Q: The target is the GTP-binding protein Era from Salipiger.

Target sequence: MTMALATMAGAETLYVPTIHALQGDGSYRDSPLKGSEQGVSLGECQSQAKRWKAKNAQAIALAQESLGGARRDAAIEVSCEKL

Starting minibinder: SESEADRADREADEAQERRDALAGNPYIARVRRLARRKRREFRRALRRAEASGASEERIEALEDAVENHQNMLDYMRPQ

Here is the predicted structure of the unmutated complex.
């Protein structure tokens, strides 16, 4: 007997790609990536984060360089945050 | 030569750069200066593309680039 009757509606874990930007006071400002605030699958979230980082690579690198050589914090990170 | 819209954008950006410098965080000021410079570059390109009747794909890509750099300014506040 085959028991493959799983429904995934309403059970899917959703993630929000979220930008974390280091501010002048040392805190992070967390901003959801526009258009995905409602949550997407983990795979889609990772894909969106990768594309965003690629599109913004120059600005990310400059932010990191601008922290100075002694700072080890990431100036900008993107994570997938569970809803 | 620089259009009236391009000049207005440059003058507004330069004024804001002076304000960012006075906020006293050189890290934030540098990131915001780059983002404004890129946003201005893409806004200029967008105006030229619109005036020349460029494809919908080209115009959309330029609009997205402008928005991306505006969003960077929103992430990196002067205080």
């Amino acid at each position: 007997m085959t028991m493959a009757l799983a429904t995934m509606a309403g059970a899917e874990t959703l993630y929000v790609p979220t930008i974390h930007a280091l501010q002048g006071d040392g805190s992070y400002r967390d901003s959801p990536l526009k258009g995905s605030e409602q949550g997407v699958s983990l795979g889609e979230c990772q894909s969106q984060a990768k594309r965003w980082k690629a599109k913004n690579a120059q600005a990310i690198a400059l932010a990191q360089e601008s922290l100075g050589g002694a700072r080890r914090d990431a100036a900008i990170e993107v994570s997938c945050e569970k809803l | 030569s620089e259009s009236e819209a391009d000049r207005a954008d440059r003058e507004a950006d330069e004024a804001q750069e002076r304000r960012d410098a006075l906020a006293g965080n050189p890290y934030i000021a540098r990131v915001r200066r780059l983002a404004r410079r890129k946003r201005r570059e893409f806004r200029r390109a967008l105006r030229r593309a619109e005036a020349s009747g460029a494809s919908e794909e080209r115009i959309e890509a330029l609009e997205d680039a402008v928005e991306n750099h505006q969003n960077m300014l929103d992430y990196m506040r002067p205080q």

Every structure and outcome here is a computed prediction, with no measurement behind it. How does the binder substitution Y27L fare?

A: It ranks higher and becomes the baseline. In the loop before helix 2, Y27 hydrogen-bonds to the backbone of target L22 and rests against S66 and L67. Leucine gives up that bond and lies against target L67 and A70. Nearby, binder I28 gains target L22, binder V31 gains target L67, and binder R30 bonds to the target's S66 backbone, although binder M76 loses target A21. The smaller side chain may let this stretch settle closer.

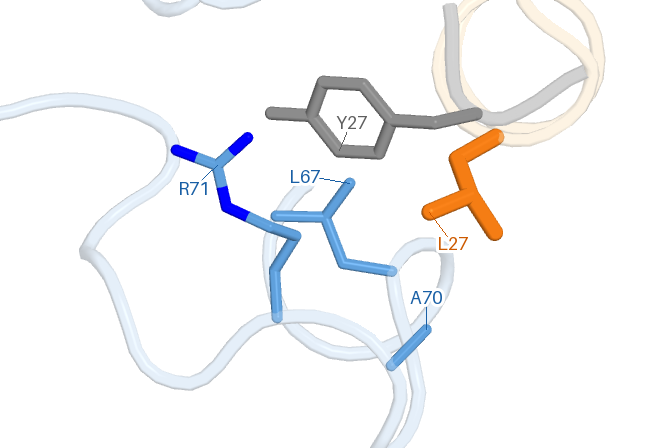
Y27L near target L67, A70 and R71, with the old binder laid onto the new pose, the old side chain gray, the new one orange and target residues blue. Here and below, any dashes link polar atoms that lie close in one sampled model; some don't hold up in repeat predictions, and the text doesn't count them.

Q: What about R77A, near the binder's C-terminus?

A: It ranks far lower, so R77 stays. Arginine lies against target R29 despite their like charges, while its backbone hydrogen-bonds to target Q23 and G24. The alanine variant cannot be placed reliably. Alanine could make the same backbone bonds, so the long side chain perhaps helps position this loop.

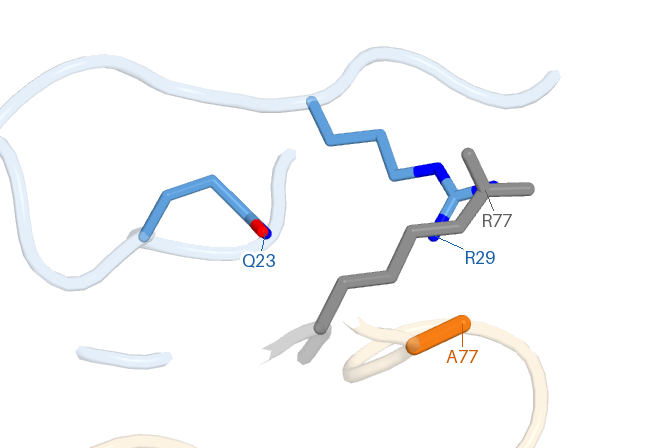
R77A with target Q23 and R29.

Q: And K38W, in helix 2?

A: The predicted effect is negative, and lysine is retained. Both side chains touch target L62, but binder I28 now loses target L22 and binder H69 loses target Q58. The bulky ring finds no new partner and may nudge its neighbours out of position.

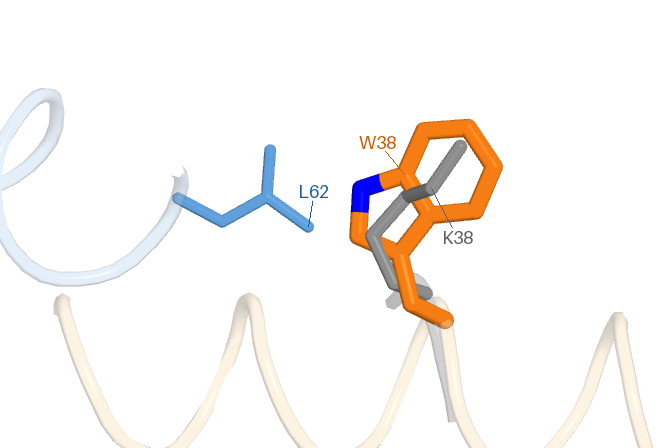
K38W beside target L62.

Q: What does D74Q do in helix 3?

A: It is predicted to be neutral, leaving the baseline unchanged. The D74 backbone hydrogen-bonds to target R29, which glutamine only grazes. Binder M72 gains target A63, while binder E67 loses its salt bridge to target K55. These changes may offset one another or simply matter little.

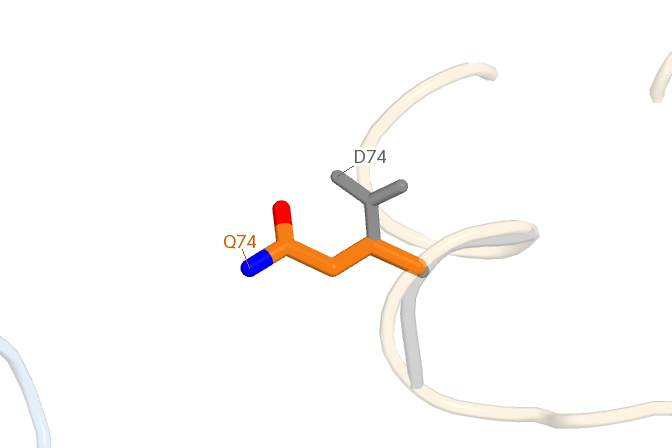
D74Q, with no target residue close enough to be drawn.

Q: How does F42L, in helix 2, compare?

A: It outperforms the baseline in silico and is carried forward with Y27L. Phenylalanine leans on target Q58, whereas leucine has no lasting contact with the target. Binder M72 picks up target N56, but binder N71 loses its hydrogen bond to that residue, and the salt bridge from binder E67 to target K55 goes. The contacts do not explain the gain.

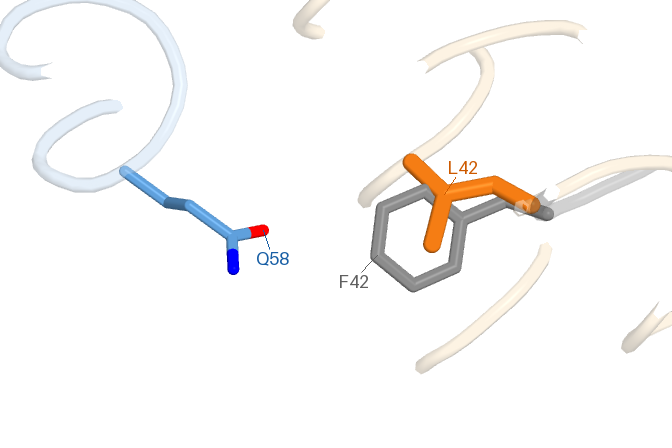
F42L with target Q58.

Q: What happens with N68L in helix 3?

A: It is predicted to impair binding severely and is dropped. Asparagine hydrogen-bonds to the backbone of target K55 and sits against N56. With leucine, no dependable complex emerges. Leucine is similar in size but lacks the amide, which suggests that the polar bond is what matters.

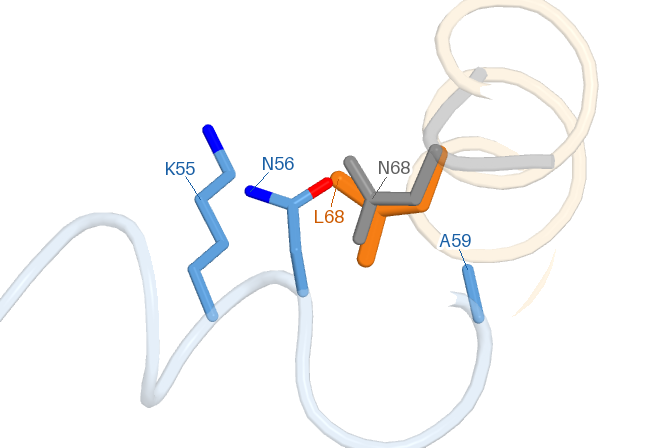
N68L among target K55, N56 and A59.

Q: What about M72I and M76F together?

A: The pair ranks far lower, and both methionines remain. M72, in helix 3, nestles against target W52, N56, A59 and I76, while M76, in the following loop, meets target L22, A75 and I76. The variant's placement is uncertain. Flexible methionines may fit this largely nonpolar surface better than branched or aromatic side chains, but this variant cannot separate the two substitutions.

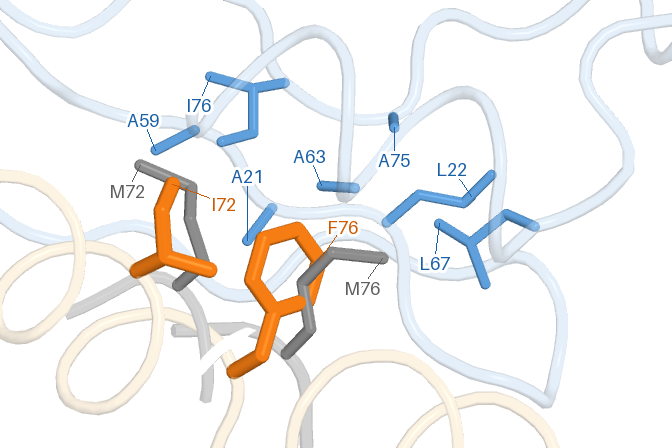
M72I and M76F with target residues including L22, A59, A75 and I76.

Q: And N25D, in the loop before helix 2?

A: It underperforms in silico and is not kept. Both residues hydrogen-bond to the backbone of target G24, but aspartate no longer fits closely against it. Binder L27, I28 and V31 lose target R71, G24 and L67, respectively. Binder N71 does gain a bond to target N56, and binder M72 reaches target A63. The added negative charge may unsettle the loop.

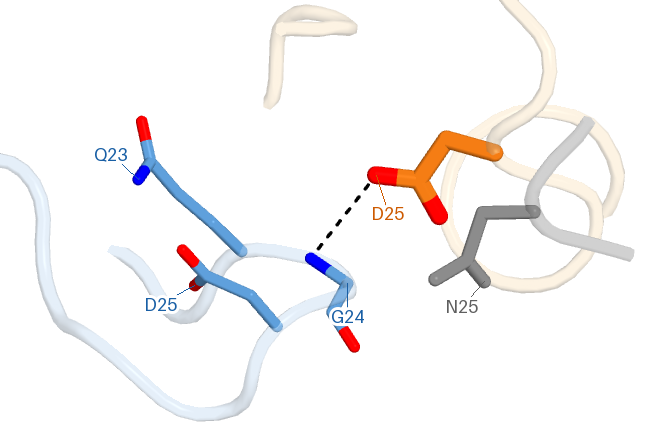
N25D beside target Q23, G24 and D25.

Q: How do V31S and A35I fare together in helix 2?

A: They are predicted to improve binding, and join Y27L and F42L in the baseline. Valine touches target A63, S66 and L67. Serine stays against A63 and adds hydrogen bonds to its backbone and to S66. Binder A35 only brushes target L62, whereas isoleucine rests on both L62 and A63.

Elsewhere, binder L27, K38 and M76 gain target L22, Q58 and A63, respectively. Binder N25 and R30 lose their bonds to the target backbone, and binder L34 eases off target S66. New polar bonds and fuller nonpolar packing could both contribute, so neither substitution can be credited alone.

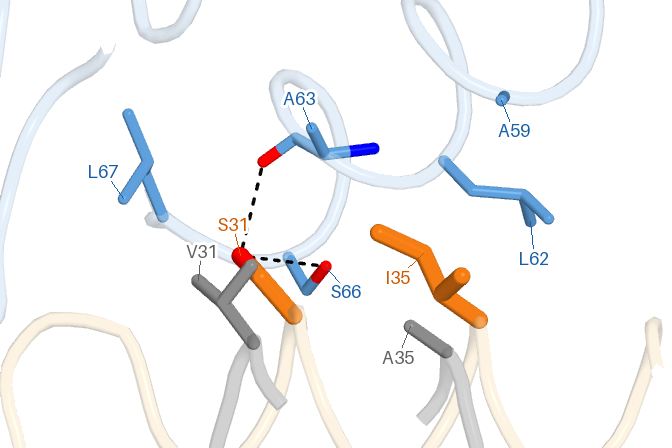
V31S and A35I with target A59, L62, A63, S66 and L67.

Q: What does M76F do by itself?

A: The predicted effect is strongly negative, so methionine stays. Phenylalanine keeps methionine's contacts with target A63 and I76 and adds A21 and A75. However, binder L27 loses target L22 and R71, and binder I28 also loses L22. The rigid ring seems to win its extra contacts at the expense of the binder's other loop.

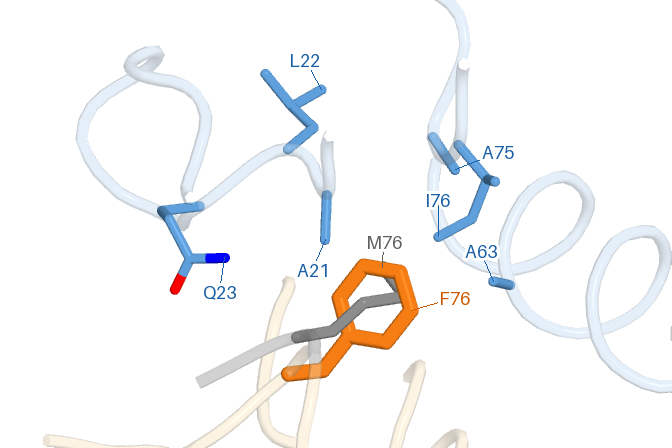
M76F amid target A21, L22, Q23, A63, A75 and I76.

Q: What if M76F is paired with L27Y, restoring the starting tyrosine?

A: This variant ranks far below the baseline, and neither substitution is adopted. L27 contacts target L22 and R71, while tyrosine merely skims target S66 and L67. F76 retains target A63 and I76. Binder L34 and M72 gain target E65 and I60, respectively, but binder I28 loses target L22, and binder R77 loses its backbone bonds to target Q23 and G24. Tyrosine apparently does not compensate for phenylalanine.

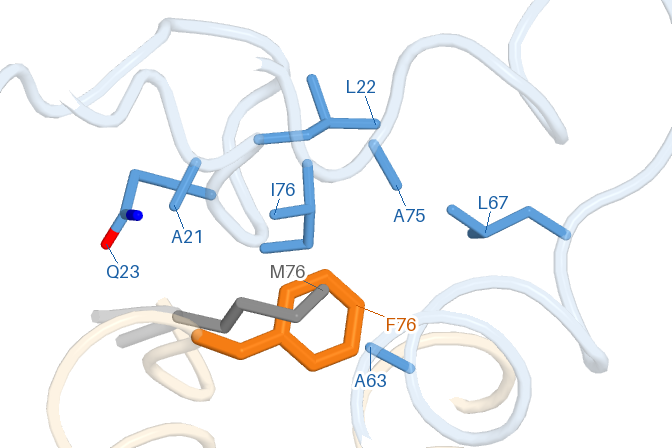
M76F in the paired variant, with target residues including L22, Q23, A63 and I76.

Q: How does N25D behave on the current baseline?

A: Here it is predicted to be strongly deleterious, and N25 stays. Asparagine rests against target G24, and aspartate hydrogen-bonds to that residue's backbone instead. Binder L27 trades target R71 for L67, binder I28 loses target G24, and binder R77 loses its bond to target Q23. On both baselines aspartate disturbs neighbouring contacts, possibly through repulsion from target D25.

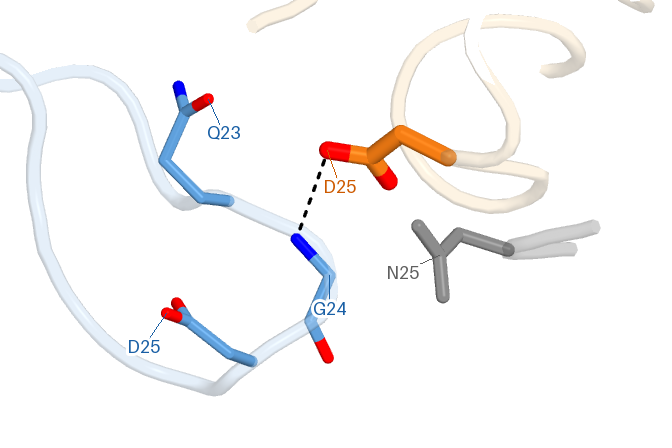
N25D on this baseline, with target Q23, G24 and D25.

Q: What about the loop substitutions I28T and M76W together?

A: They underperform by a wide margin in silico and are set aside. I28 lies along target L22, Q23 and G24, and M76 touches target A63 and I76. The variant has no convincing docked arrangement. Threonine offers less nonpolar surface and tryptophan demands more room, so either or both could be responsible.

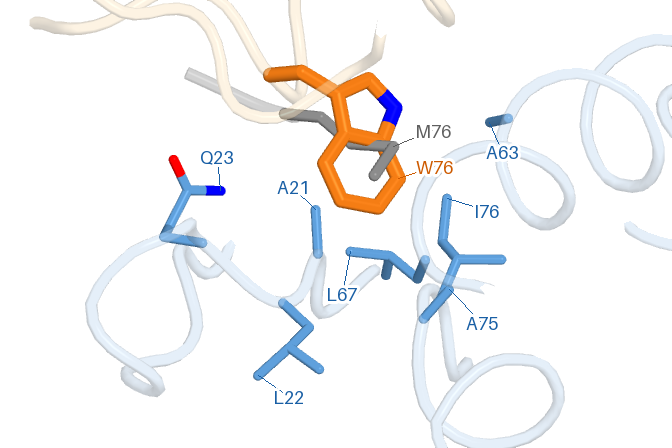
M76W with target residues including L22, Q23, A63 and I76.

Q: And S31L, in the binder's helix 2?

A: It ranks much lower, so serine is kept. Binder S31 hydrogen-bonds to target S66 and the A63 backbone, and with leucine the binder's position becomes unclear. Leucine has no hydroxyl and is larger than either serine or the earlier valine, so it probably crowds the target helix.

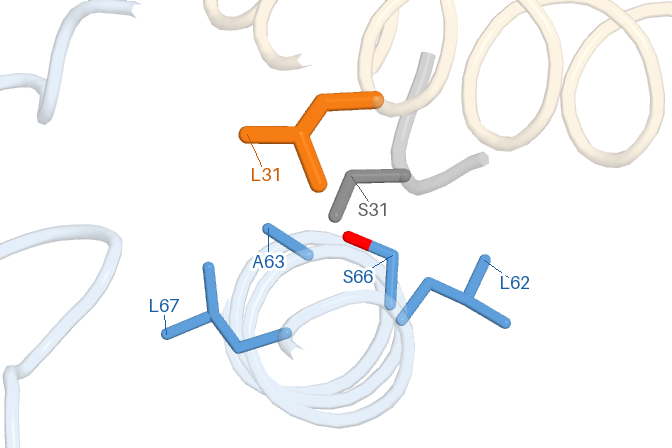
S31L facing target L62, A63, S66 and L67.

Q: What does L34I do, one turn along?

A: It ranks about level with the baseline, which stands. Both isomers make only glancing contact with target L62 and S66. Binder M72 exchanges target W52 for I60, while binder R30 and K38 lose target S66 and Q58, respectively. This peripheral position appears to tolerate either shape.

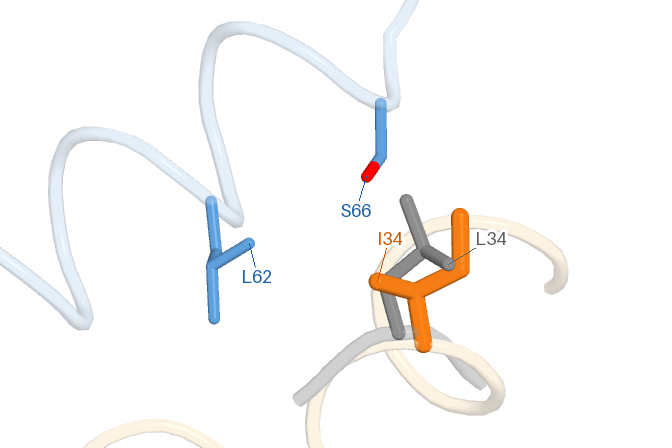
L34I near target L62 and S66.

Q: How about A61E in helix 3?

A: The predicted effect is neutral, and alanine remains. Neither residue keeps up any contact with the target, which probably explains why the added length and charge make little difference.

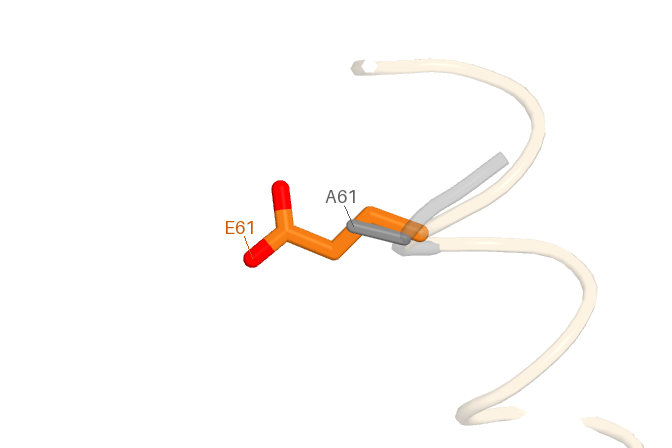
A61E, with no target residue near enough to show.

Q: And H69A, in the same helix?

A: It is predicted to impair binding greatly and is not taken forward. Histidine hydrogen-bonds to target Q58 and sits against Q58 and A59. The alanine variant yields no trustworthy pose, presumably because a methyl group can supply neither the bond nor the ring's surface.

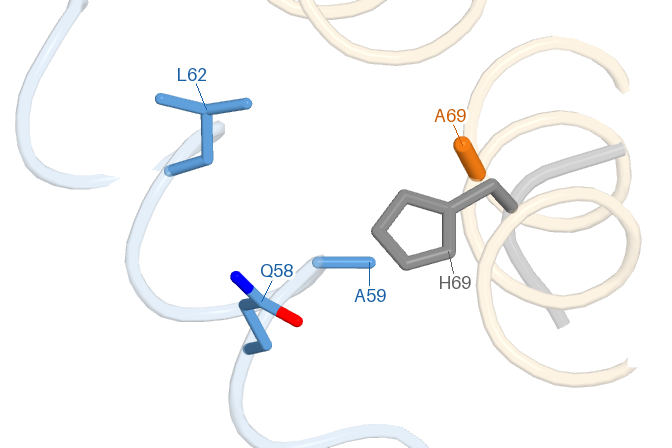
H69A with target Q58, A59 and L62.

Q: Which design ranks highest overall?

A: The variant carrying Y27L, V31S, A35I and F42L. It ranks far higher than the start, and its interface is predicted with confidence.

Final sequence: SESEADRADREADEAQERRDALAGNPLIARSRRLIRRKRRELRRALRRAEASGASEERIEALEDAVENHQNMLDYMRPQ

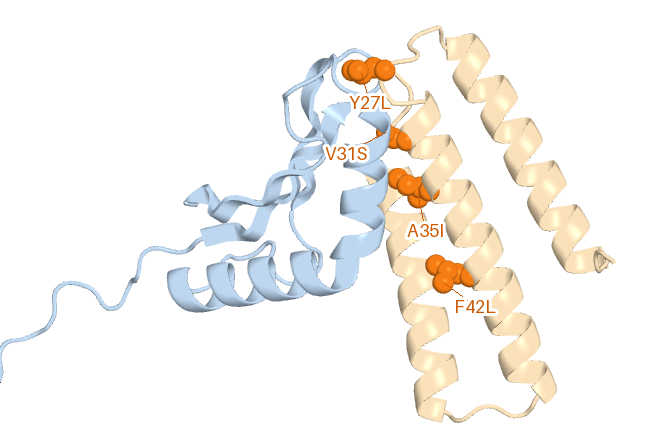
The whole final complex, with the target pale blue, the binder pale orange and side chains that differ from the start as orange spheres.

Q: What does this target want from a binder?

A: Along the target helix from K55 to S66, the predictions favor hydrogen-bonding side chains interspersed with nonpolar ones. Binder N68 and H69 supply an amide and a polar ring. A small serine at binder position 31 and a nonpolar isoleucine at 35 are favored as a pair, and lysine is preferred to tryptophan at 38.

Around target L22 to G24, they favor aliphatic side chains at binder positions 27 and 28, an uncharged asparagine at 25, and arginine at 77, whose backbone bonds to this stretch. Flexible methionines at binder 72 and 76 cover target I76, although M72 is never varied alone. Binder Y75 lies against target I19, S31 and W52, but no variant probes it.

Binder positions 34, 61 and 74 tolerate the substitutions tried. The predictions argue against aromatic bulk at 76, a negative charge at 25, leucine at 31 or 68, and trimming 69 or 77 to alanine.